# A Nanobody on the Acidic and Greasy Edge of a Bacterial Stress Protein

The target is a stress protein from Pseudomonadota, possibly one domain of a longer chain. The binder, a nanobody, covers a surface built from helices, a short loop and the strand that follows. The helical side mixes polar and greasy side chains. The loop and strand offer a small hydrophobic strip, bordered by two acidic residues that give this edge a negative charge.

Target sequence: MLQHYVFIKYQDHTPADHIDTFIEKMQALKDRIEEIKTLHIGRDELKEARSWDLILDMQFASIEDLRRYQVHPEHQAIMAFNDPHVADVGAIDFGQ

Starting nanobody: QVQLQESGGGLVQAGGSLRLSCTTSGLLYLVMIYSWFRQAPGEEREFVGAIKRYRGNTDYADSVKGRFTISRDNAKNTFYLQMNSLKTEDTAVYYCAAGAGRRPSSEESYAYWGQGTQVTVSS

The predicted pose of the binder on its target:
Amino acid sequence: MLQHYVFIKYQDHTPADHIDTFIEKMQALKDRIEEIKTLHIGRDELKEARSWDLILDMQFASIEDLRRYQVHPEHQAIMAFNDPHVADVGAIDFGQ
Amino acid sequence: QVQLQESGGGLVQAGGSLRLSCTTSGLLYLVMIYSWFRQAPGEEREFVGAIKRYRGNTDYADSVKGRFTISRDNAKNTFYLQMNSLKTEDTAVYYCAAGAGRRPSSEESYAYWGQGTQVTVSS
């Protein structure tokens, strides 16, 4: 199993409903892309200077499956929806 | 899957200025960093500078620091190289590049490259 974490920081004044819509779109994607084995989405509550705004916690069977997911047209559409509001992205990937 | 196209090259006199543009398209969400490289005839391609796609942090080769400025306009999917105080030594083919690597000055950080635009600085 490959563990895939993505951390997102949004630009100042990003509407809260944008983030809600992104979460909704990502959760719906779990049912449409077989390569996604697990998906958990967390929203930061502490809002400190070191905090990110959102975490995607995902598992895949392999790096190859992660790559198939990344180029999937429905994932690309969601990323294009999200991208204009993103201030920073972090990621970590490791096997378990 | 990411396409890059340079524009804005040409002939300019020493001491002059020139602005290069790089238009990007395709699967941009995996692109984390943009850069410019250059290659003079008979020389290896060298790093000029880079800009982080989201944060906008910049890095420059020592030879261009203070004279060249990289910027980006994510709404237009374009990034730029403003070249001021040009010298004859700046004559080269300039390439834009995009990728996700950790080392801005390493060509290995960039999966996607433009075809290059000629900049000629006359004395």

Residues are numbered sequentially along each chain, not by an antibody scheme. Nothing here is measured in a laboratory: the structures are computed, and each effect is called from a structure prediction model's own judgement of the interface.

In the starting pose, two nanobody loops do the work. From CDR1, the binder's L27 and Y29 lie against the target's helical residues Q70, H75, Q76 and M79. From CDR2, the binder's R53, Y54 and R55 face the target's D83, V86, A87, D88 and V89. This design is the first baseline. A mutation is carried forward only when the prediction improves on the baseline.

## The acidic pair, D83 and D88

Step 1 makes the mutation R55→P. In the baseline, the binder's R55 lies against the target's D88 and forms a salt bridge with it. Once R55→P is introduced, the interaction between this binder and the target is predicted to weaken, by a plain margin. The model no longer settles on a reliable placement. Proline carries no charge to pair with D88 and also stiffens the loop; either could be the cause, and this step cannot separate them. The baseline keeps R55.

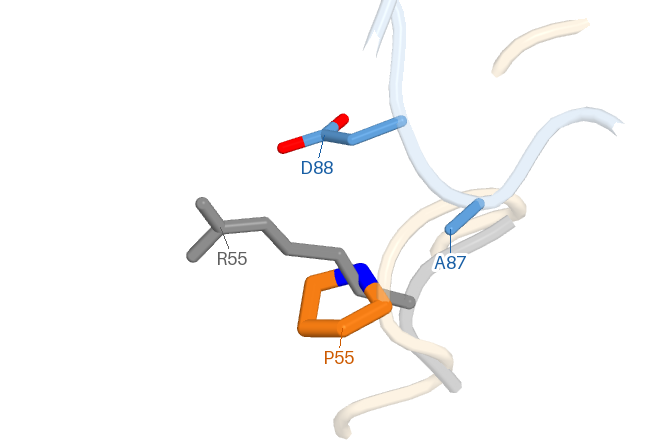
R55→P laid onto the starting design's pose, with the old side chain in gray, the new one in orange and the target's A87 and D88 in blue. Throughout, dashed lines are the polar contacts of just the one model drawn; a bond that most other predictions lack is treated as absent in the text.

Step 2 turns to the neighboring arginine with R53→Y. The binder's R53 forms a salt bridge with the target's D83. R53→Y / the target: predicted unfavorable, and strongly so. No dependable pose remains. Tyrosine is polar at its tip but uncharged, so the likely loss is the positive charge that answers D83. The baseline is unchanged.

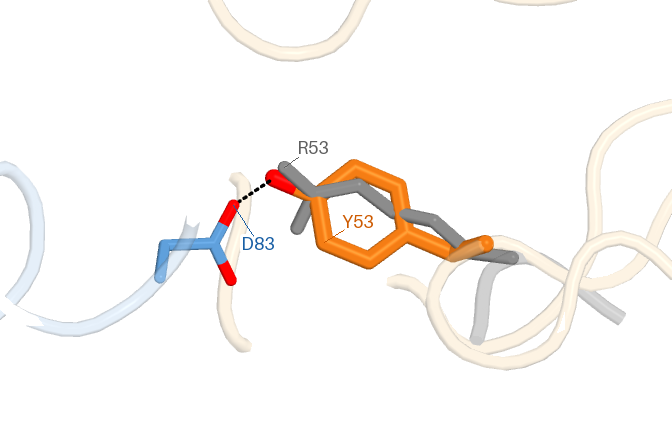
R53→Y in close-up, with the target's D83.

## The helical face, Q70 to M79

Step 3 makes Y29→R. The binder's Y29 packs on the target's H75 and M79, and its side chain hydrogen-bonds to the backbone of Q70. Entry for the Y29→R variant of this binder. Predicted verdict: a severely impaired binder. The model finds no trustworthy arrangement for the new side chain. A plausible reason is that a charged group is a poor partner for the greasy M79. Y29 stays in the baseline.

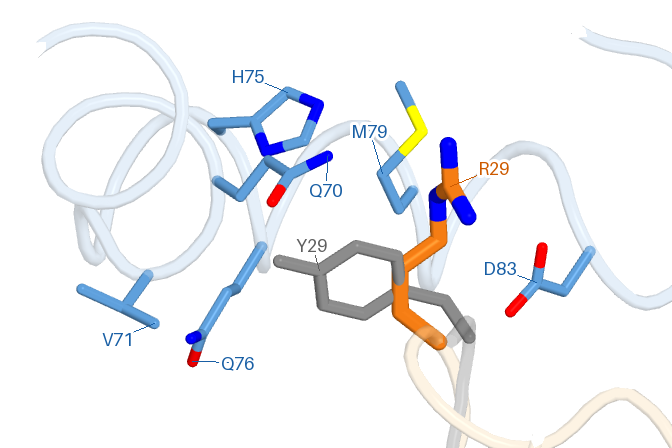
Y29→R in close-up, with the target's Q70, V71, H75, Q76, M79 and D83.

Step 4 combines Y29→G + R53→N. The first removes the side chain that touches Q70, H75 and M79; the second replaces the arginine paired with D83. With both in place, the interaction between this binder and the target is predicted to weaken greatly. Neither new residue has a reliably placed contact. Glycine has no side chain to pack, and asparagine has no charge for D83, so both changes may contribute. Their shares cannot be told apart, and the baseline stands.

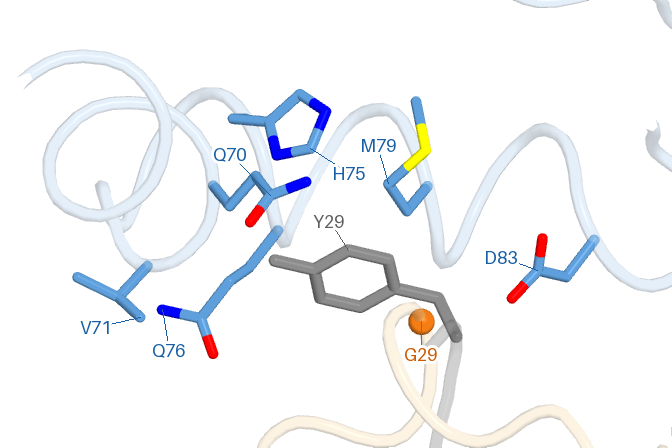
The Y29→G part of the double variant, with the target's Q70, V71, H75, Q76, M79 and D83.

Step 5 makes L27→W. The binder's L27 sits at the rim of the helical face and packs on the target's Q76. L27→W / the target: no effect predicted. The tryptophan reaches further, packing on Q70 and V71 as well as Q76. The added contact brings no predicted gain, perhaps because this rim contributes little in the present pose. The baseline keeps leucine.

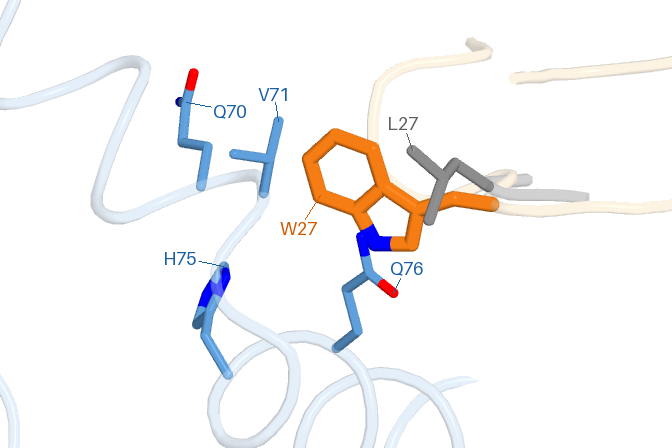
L27→W in close-up, with the target's Q70, V71, H75 and Q76.

Step 6 takes the same position the other way, with L27→G. The leucine's packing on Q76 is again what is at stake. Entry for the L27→G variant of this binder. Predicted verdict: an equivalent binder. Glycine leaves only a faint contact with Q76. Since both a large ring and no side chain at all are tolerated, the inference is that this baseline depends little on residue 27. Leucine is retained.

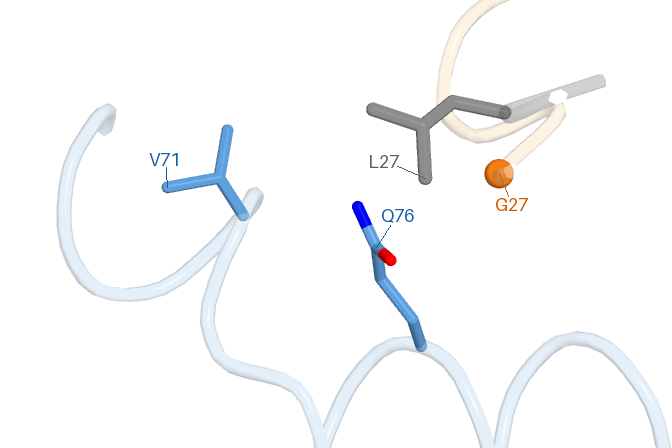
L27→G in close-up, with the target's V71 and Q76.

## The strand edge, V86 to V89

Step 7 makes R55→Q, at the residue that packs on and salt-bridges the target's D88. Once R55→Q is introduced, the interaction between this binder and the target is predicted to persist essentially unaltered. The glutamine still packs on D88 and now hydrogen-bonds to it. That polar contact probably makes up for the lost charge, so a full salt bridge does not seem essential here. R55 remains in the baseline all the same.

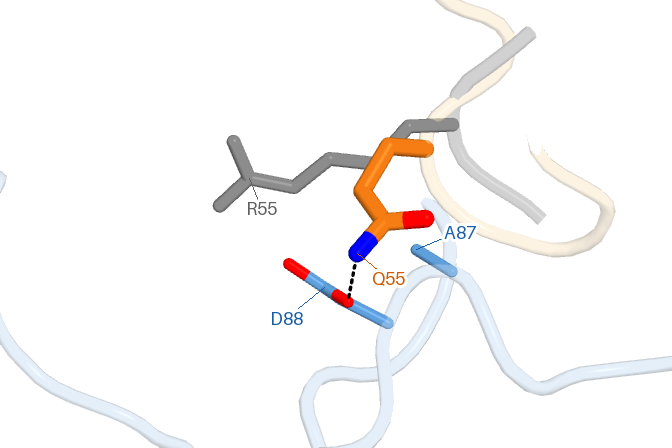
R55→Q in close-up, with the target's A87 and D88.

Step 8 joins Y54→F + R55→L. The binder's Y54 packs along the target's D83, V86, A87, D88 and V89 and hydrogen-bonds to D83; R55 pairs with D88. Y54→F + R55→L / the target: predicted unfavorable, by a large margin. Neither new side chain is placed with confidence. Phenylalanine gives up the hydrogen bond, while leucine offers nothing polar to D88; the pair does not show which matters. Both mutations are set aside.

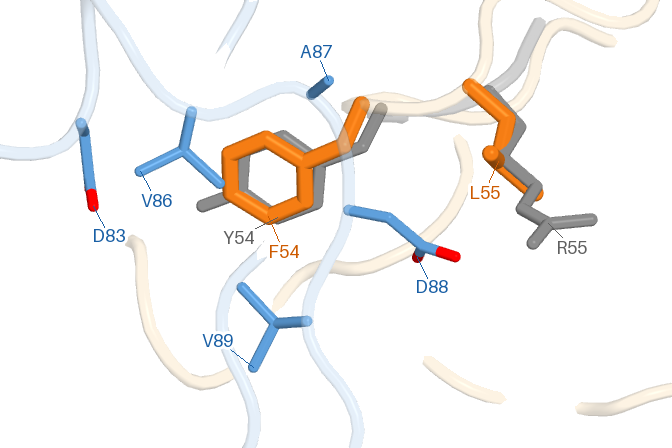
Y54→F + R55→L in close-up, with the target's D83, V86, A87, D88 and V89.

## Helix and strand together

Step 9 makes Y29→V + Y54→F. One tyrosine touches Q70, H75 and M79 on the helical side; the other lies over the strip from D83 to V89. Entry for the Y29→V + Y54→F variant of this binder. Predicted verdict: an improved binder. V29 makes only light contact with Q70, H75 and M79, while F54 still packs on D83, V86, D88 and V89. The backbone of the binder's R55 also gains a hydrogen bond to the backbone of A87. A greasy ring plausibly suits the V86 and V89 strip, but the gain belongs to the pair. Both mutations enter the baseline.

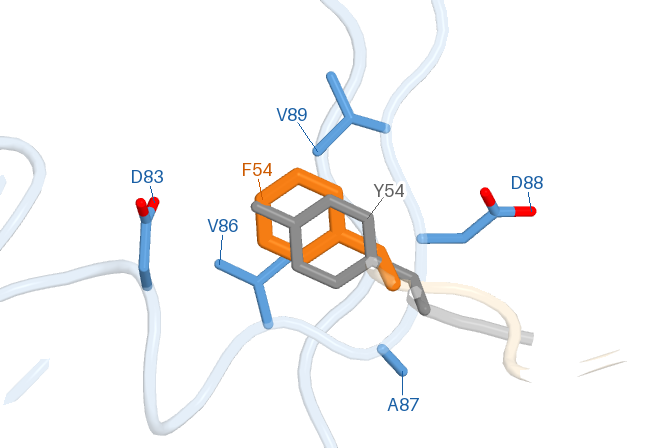
The Y54→F part of the double variant, with the target's D83, V86, A87, D88 and V89.

Step 10 starts from that new baseline with F54→R + A111→D. F54 packs on D83, V86, D88 and V89, whereas A111, in CDR3, has no steady contact with the target. With these two mutations, the interaction between binder and target is predicted to weaken greatly. No reliable pose is found. Arginine could in principle answer the nearby acids, but it replaces a greasy ring over V86 and V89, which may be the larger cost. The part played by A111→D is unknown. F54 and A111 stay.

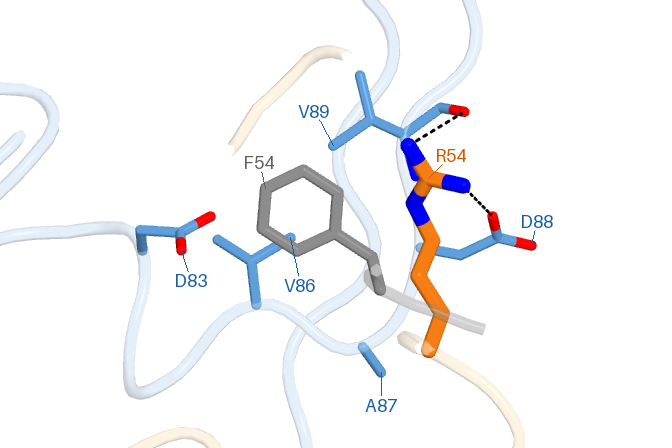
The F54→R part of the double variant, with the target's D83, V86, A87, D88 and V89.

Step 11 makes V29→W, where the valine only grazes the target's Q70, H75 and M79. V29→W / the target: predicted strongly unfavorable. The tryptophan has no confident placement. It is greasy, so polarity is not the problem; its size, greater even than that of the original tyrosine, is the more likely one. V29 stays.

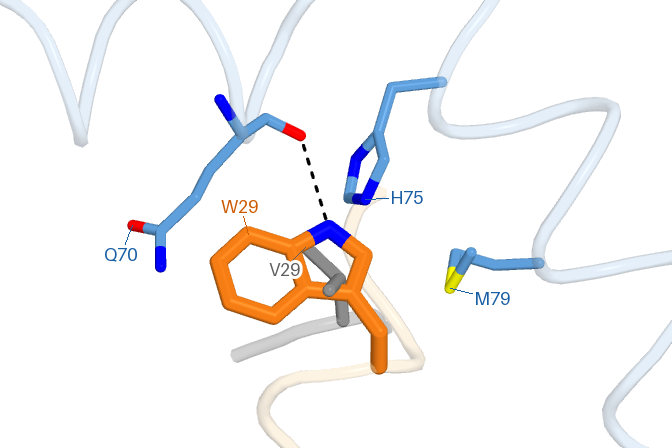
V29→W in close-up, with the target's Q70, H75 and M79.

## D88 and V71

Step 12 makes R55→P in the present baseline, which carries V29 and F54. Here R55 packs on and salt-bridges D88, and its backbone bonds to that of A87. Entry for this R55→P variant of the binder. Predicted verdict: an improved binder. P55 keeps its packing on D88 but loses the salt bridge and the A87 bond, while V29 now packs on M79. The same mutation is predicted to be harmful in the starting design, so its effect depends on its surroundings. The contacts do not fully explain the reversal. P55 joins the baseline.

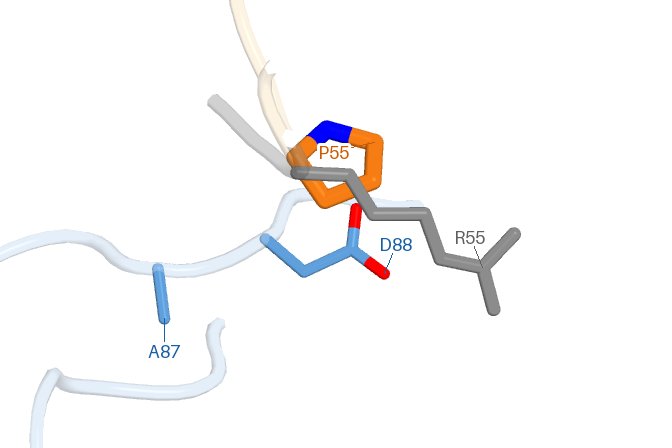
R55→P in the V29 and F54 background, with the target's A87 and D88.

Step 13 combines L30→Y + P55→Q. The binder's L30, in CDR1, packs on the target's V71, and P55 packs on D88. Once both are introduced, the interaction between this binder and the target is predicted to weaken severely. Neither new residue is reliably placed. Tyrosine's polar tip may suit V71 less well than leucine does, but the pair leaves the blame open. Glutamine at 55 is neutral in the starting design, though that baseline differs. L30 and P55 are kept.

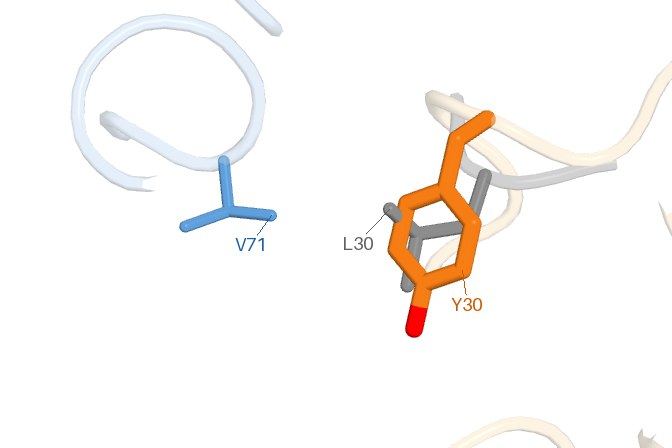
The L30→Y part of the double variant laid onto the earlier pose, with the target's V71.

## D83 and the hydrophobic strip

Step 14 makes R53→W, replacing the arginine that salt-bridges D83. R53→W / the target: predicted unfavorable, and heavily so. The model offers no dependable pose. As with tyrosine at this position, an aromatic ring brings no positive charge to D83, which is the likeliest reason. R53 remains.

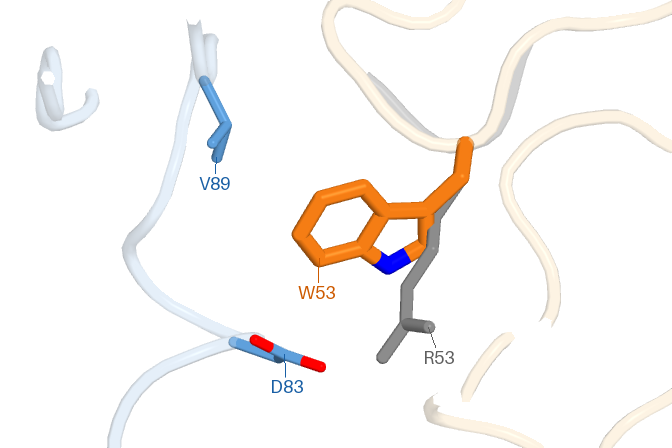
R53→W laid onto the earlier pose, with the target's D83 and V89.

Step 15 makes V29→S + F54→G. V29 packs on Q76 and M79, and F54 covers D83, V86, A87, D88 and V89. Entry for the V29→S + F54→G variant of this binder. Predicted verdict: a severely impaired binder. No contact is confidently placed for either replacement. Together they strip away greasy surface from both sides of the interface, a reasonable explanation that still cannot be divided between them. The baseline holds.

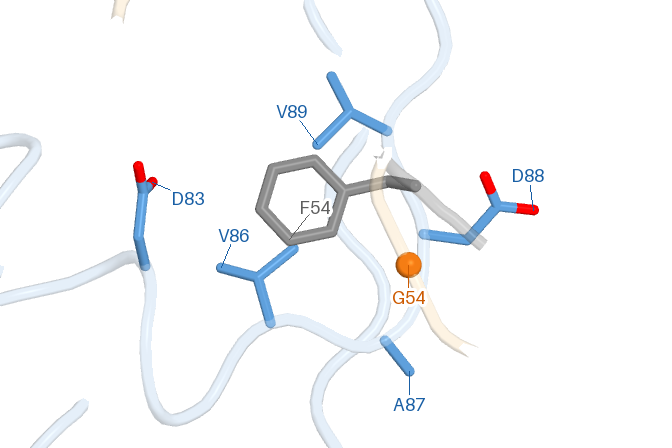
The F54→G part of the double variant laid onto the earlier pose, with the target's D83, V86, A87, D88 and V89.

## Behind the contact surface, and back to the strip

Step 16 makes M32→Q. The binder's M32 lies in CDR1 but has no steady contact with the target. Once M32→Q is introduced, the interaction between this binder and the target is predicted to strengthen. Q32 touches the target no more than M32 does, so any benefit must be indirect, and the contacts do not explain it. Q32 enters the baseline.

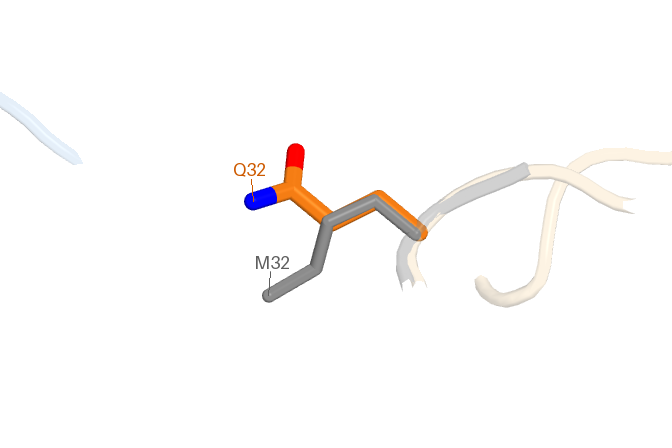
M32→Q in close-up, with no target residue near enough to be drawn.

Step 17 makes F54→A + P55→H. F54 packs on D83, V86, D88 and V89, and P55 on D88. F54→A + P55→H / the target: predicted strongly unfavorable. Neither replacement finds a reliable position. Alanine is greasy but small, so it probably covers too little of the strip; histidine's share is unresolved. Neither mutation is kept.

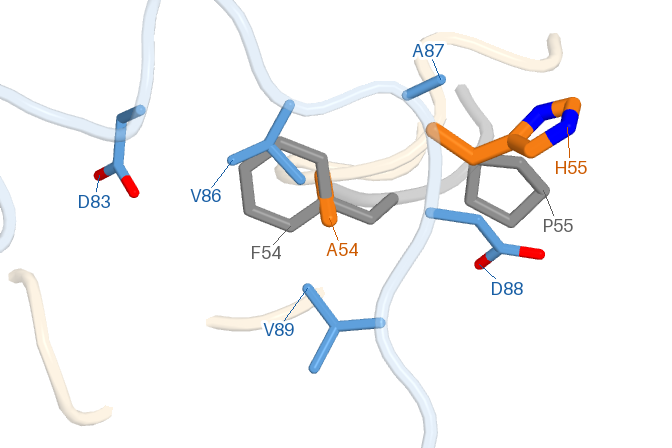
F54→A + P55→H in close-up, with the target's D83, V86, A87, D88 and V89.

The overall best is therefore the design from step 16, carrying Y29→V, M32→Q, Y54→F and R55→P. It is predicted to be far better than the start, though confidence in its modelled interface is only moderate.

Final nanobody: QVQLQESGGGLVQAGGSLRLSCTTSGLLVLVQIYSWFRQAPGEEREFVGAIKRFPGNTDYADSVKGRFTISRDNAKNTFYLQMNSLKTEDTAVYYCAAGAGRRPSSEESYAYWGQGTQVTVSS

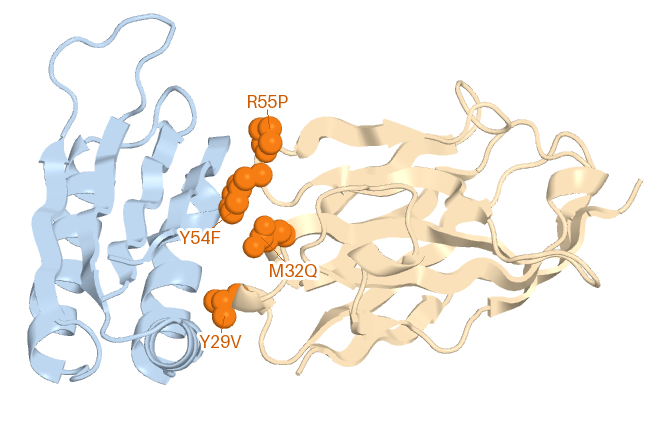
The whole final complex, with the target in pale blue, the binder in pale orange and the side chains that differ from the start as orange spheres.

## What this target wants from a binder

The predictions favor a positive charge facing the target's D83. The binder's R53 supplies it, and tyrosine or tryptophan there is strongly disfavored; asparagine also fails, though only alongside another mutation.

Over the strip from V86 to V89, they favor an aromatic ring at position 54. Tyrosine serves in the start and phenylalanine in the final design. Arginine, glycine and alanine all accompany large losses, but each comes with a second mutation, so the evidence is suggestive rather than clean.

Near M79, a modest greasy side chain such as V29 fits the best design. Arginine and tryptophan are each disfavored there, while glycine and serine appear only in losing pairs. At V71, L30 is a sensible residue to keep, although its one replacement is not tested alone. Position 27 looks permissive, at least in the starting design.

Facing D88, the choice depends on context: arginine and glutamine are equivalent in the start, while proline is favored only once V29 and F54 are present. A mutation rejected in one baseline can therefore merit another trial after its neighbors change. Finally, Q32 is a reminder that a residue without target contacts can still shift the prediction, for reasons the contacts do not reveal.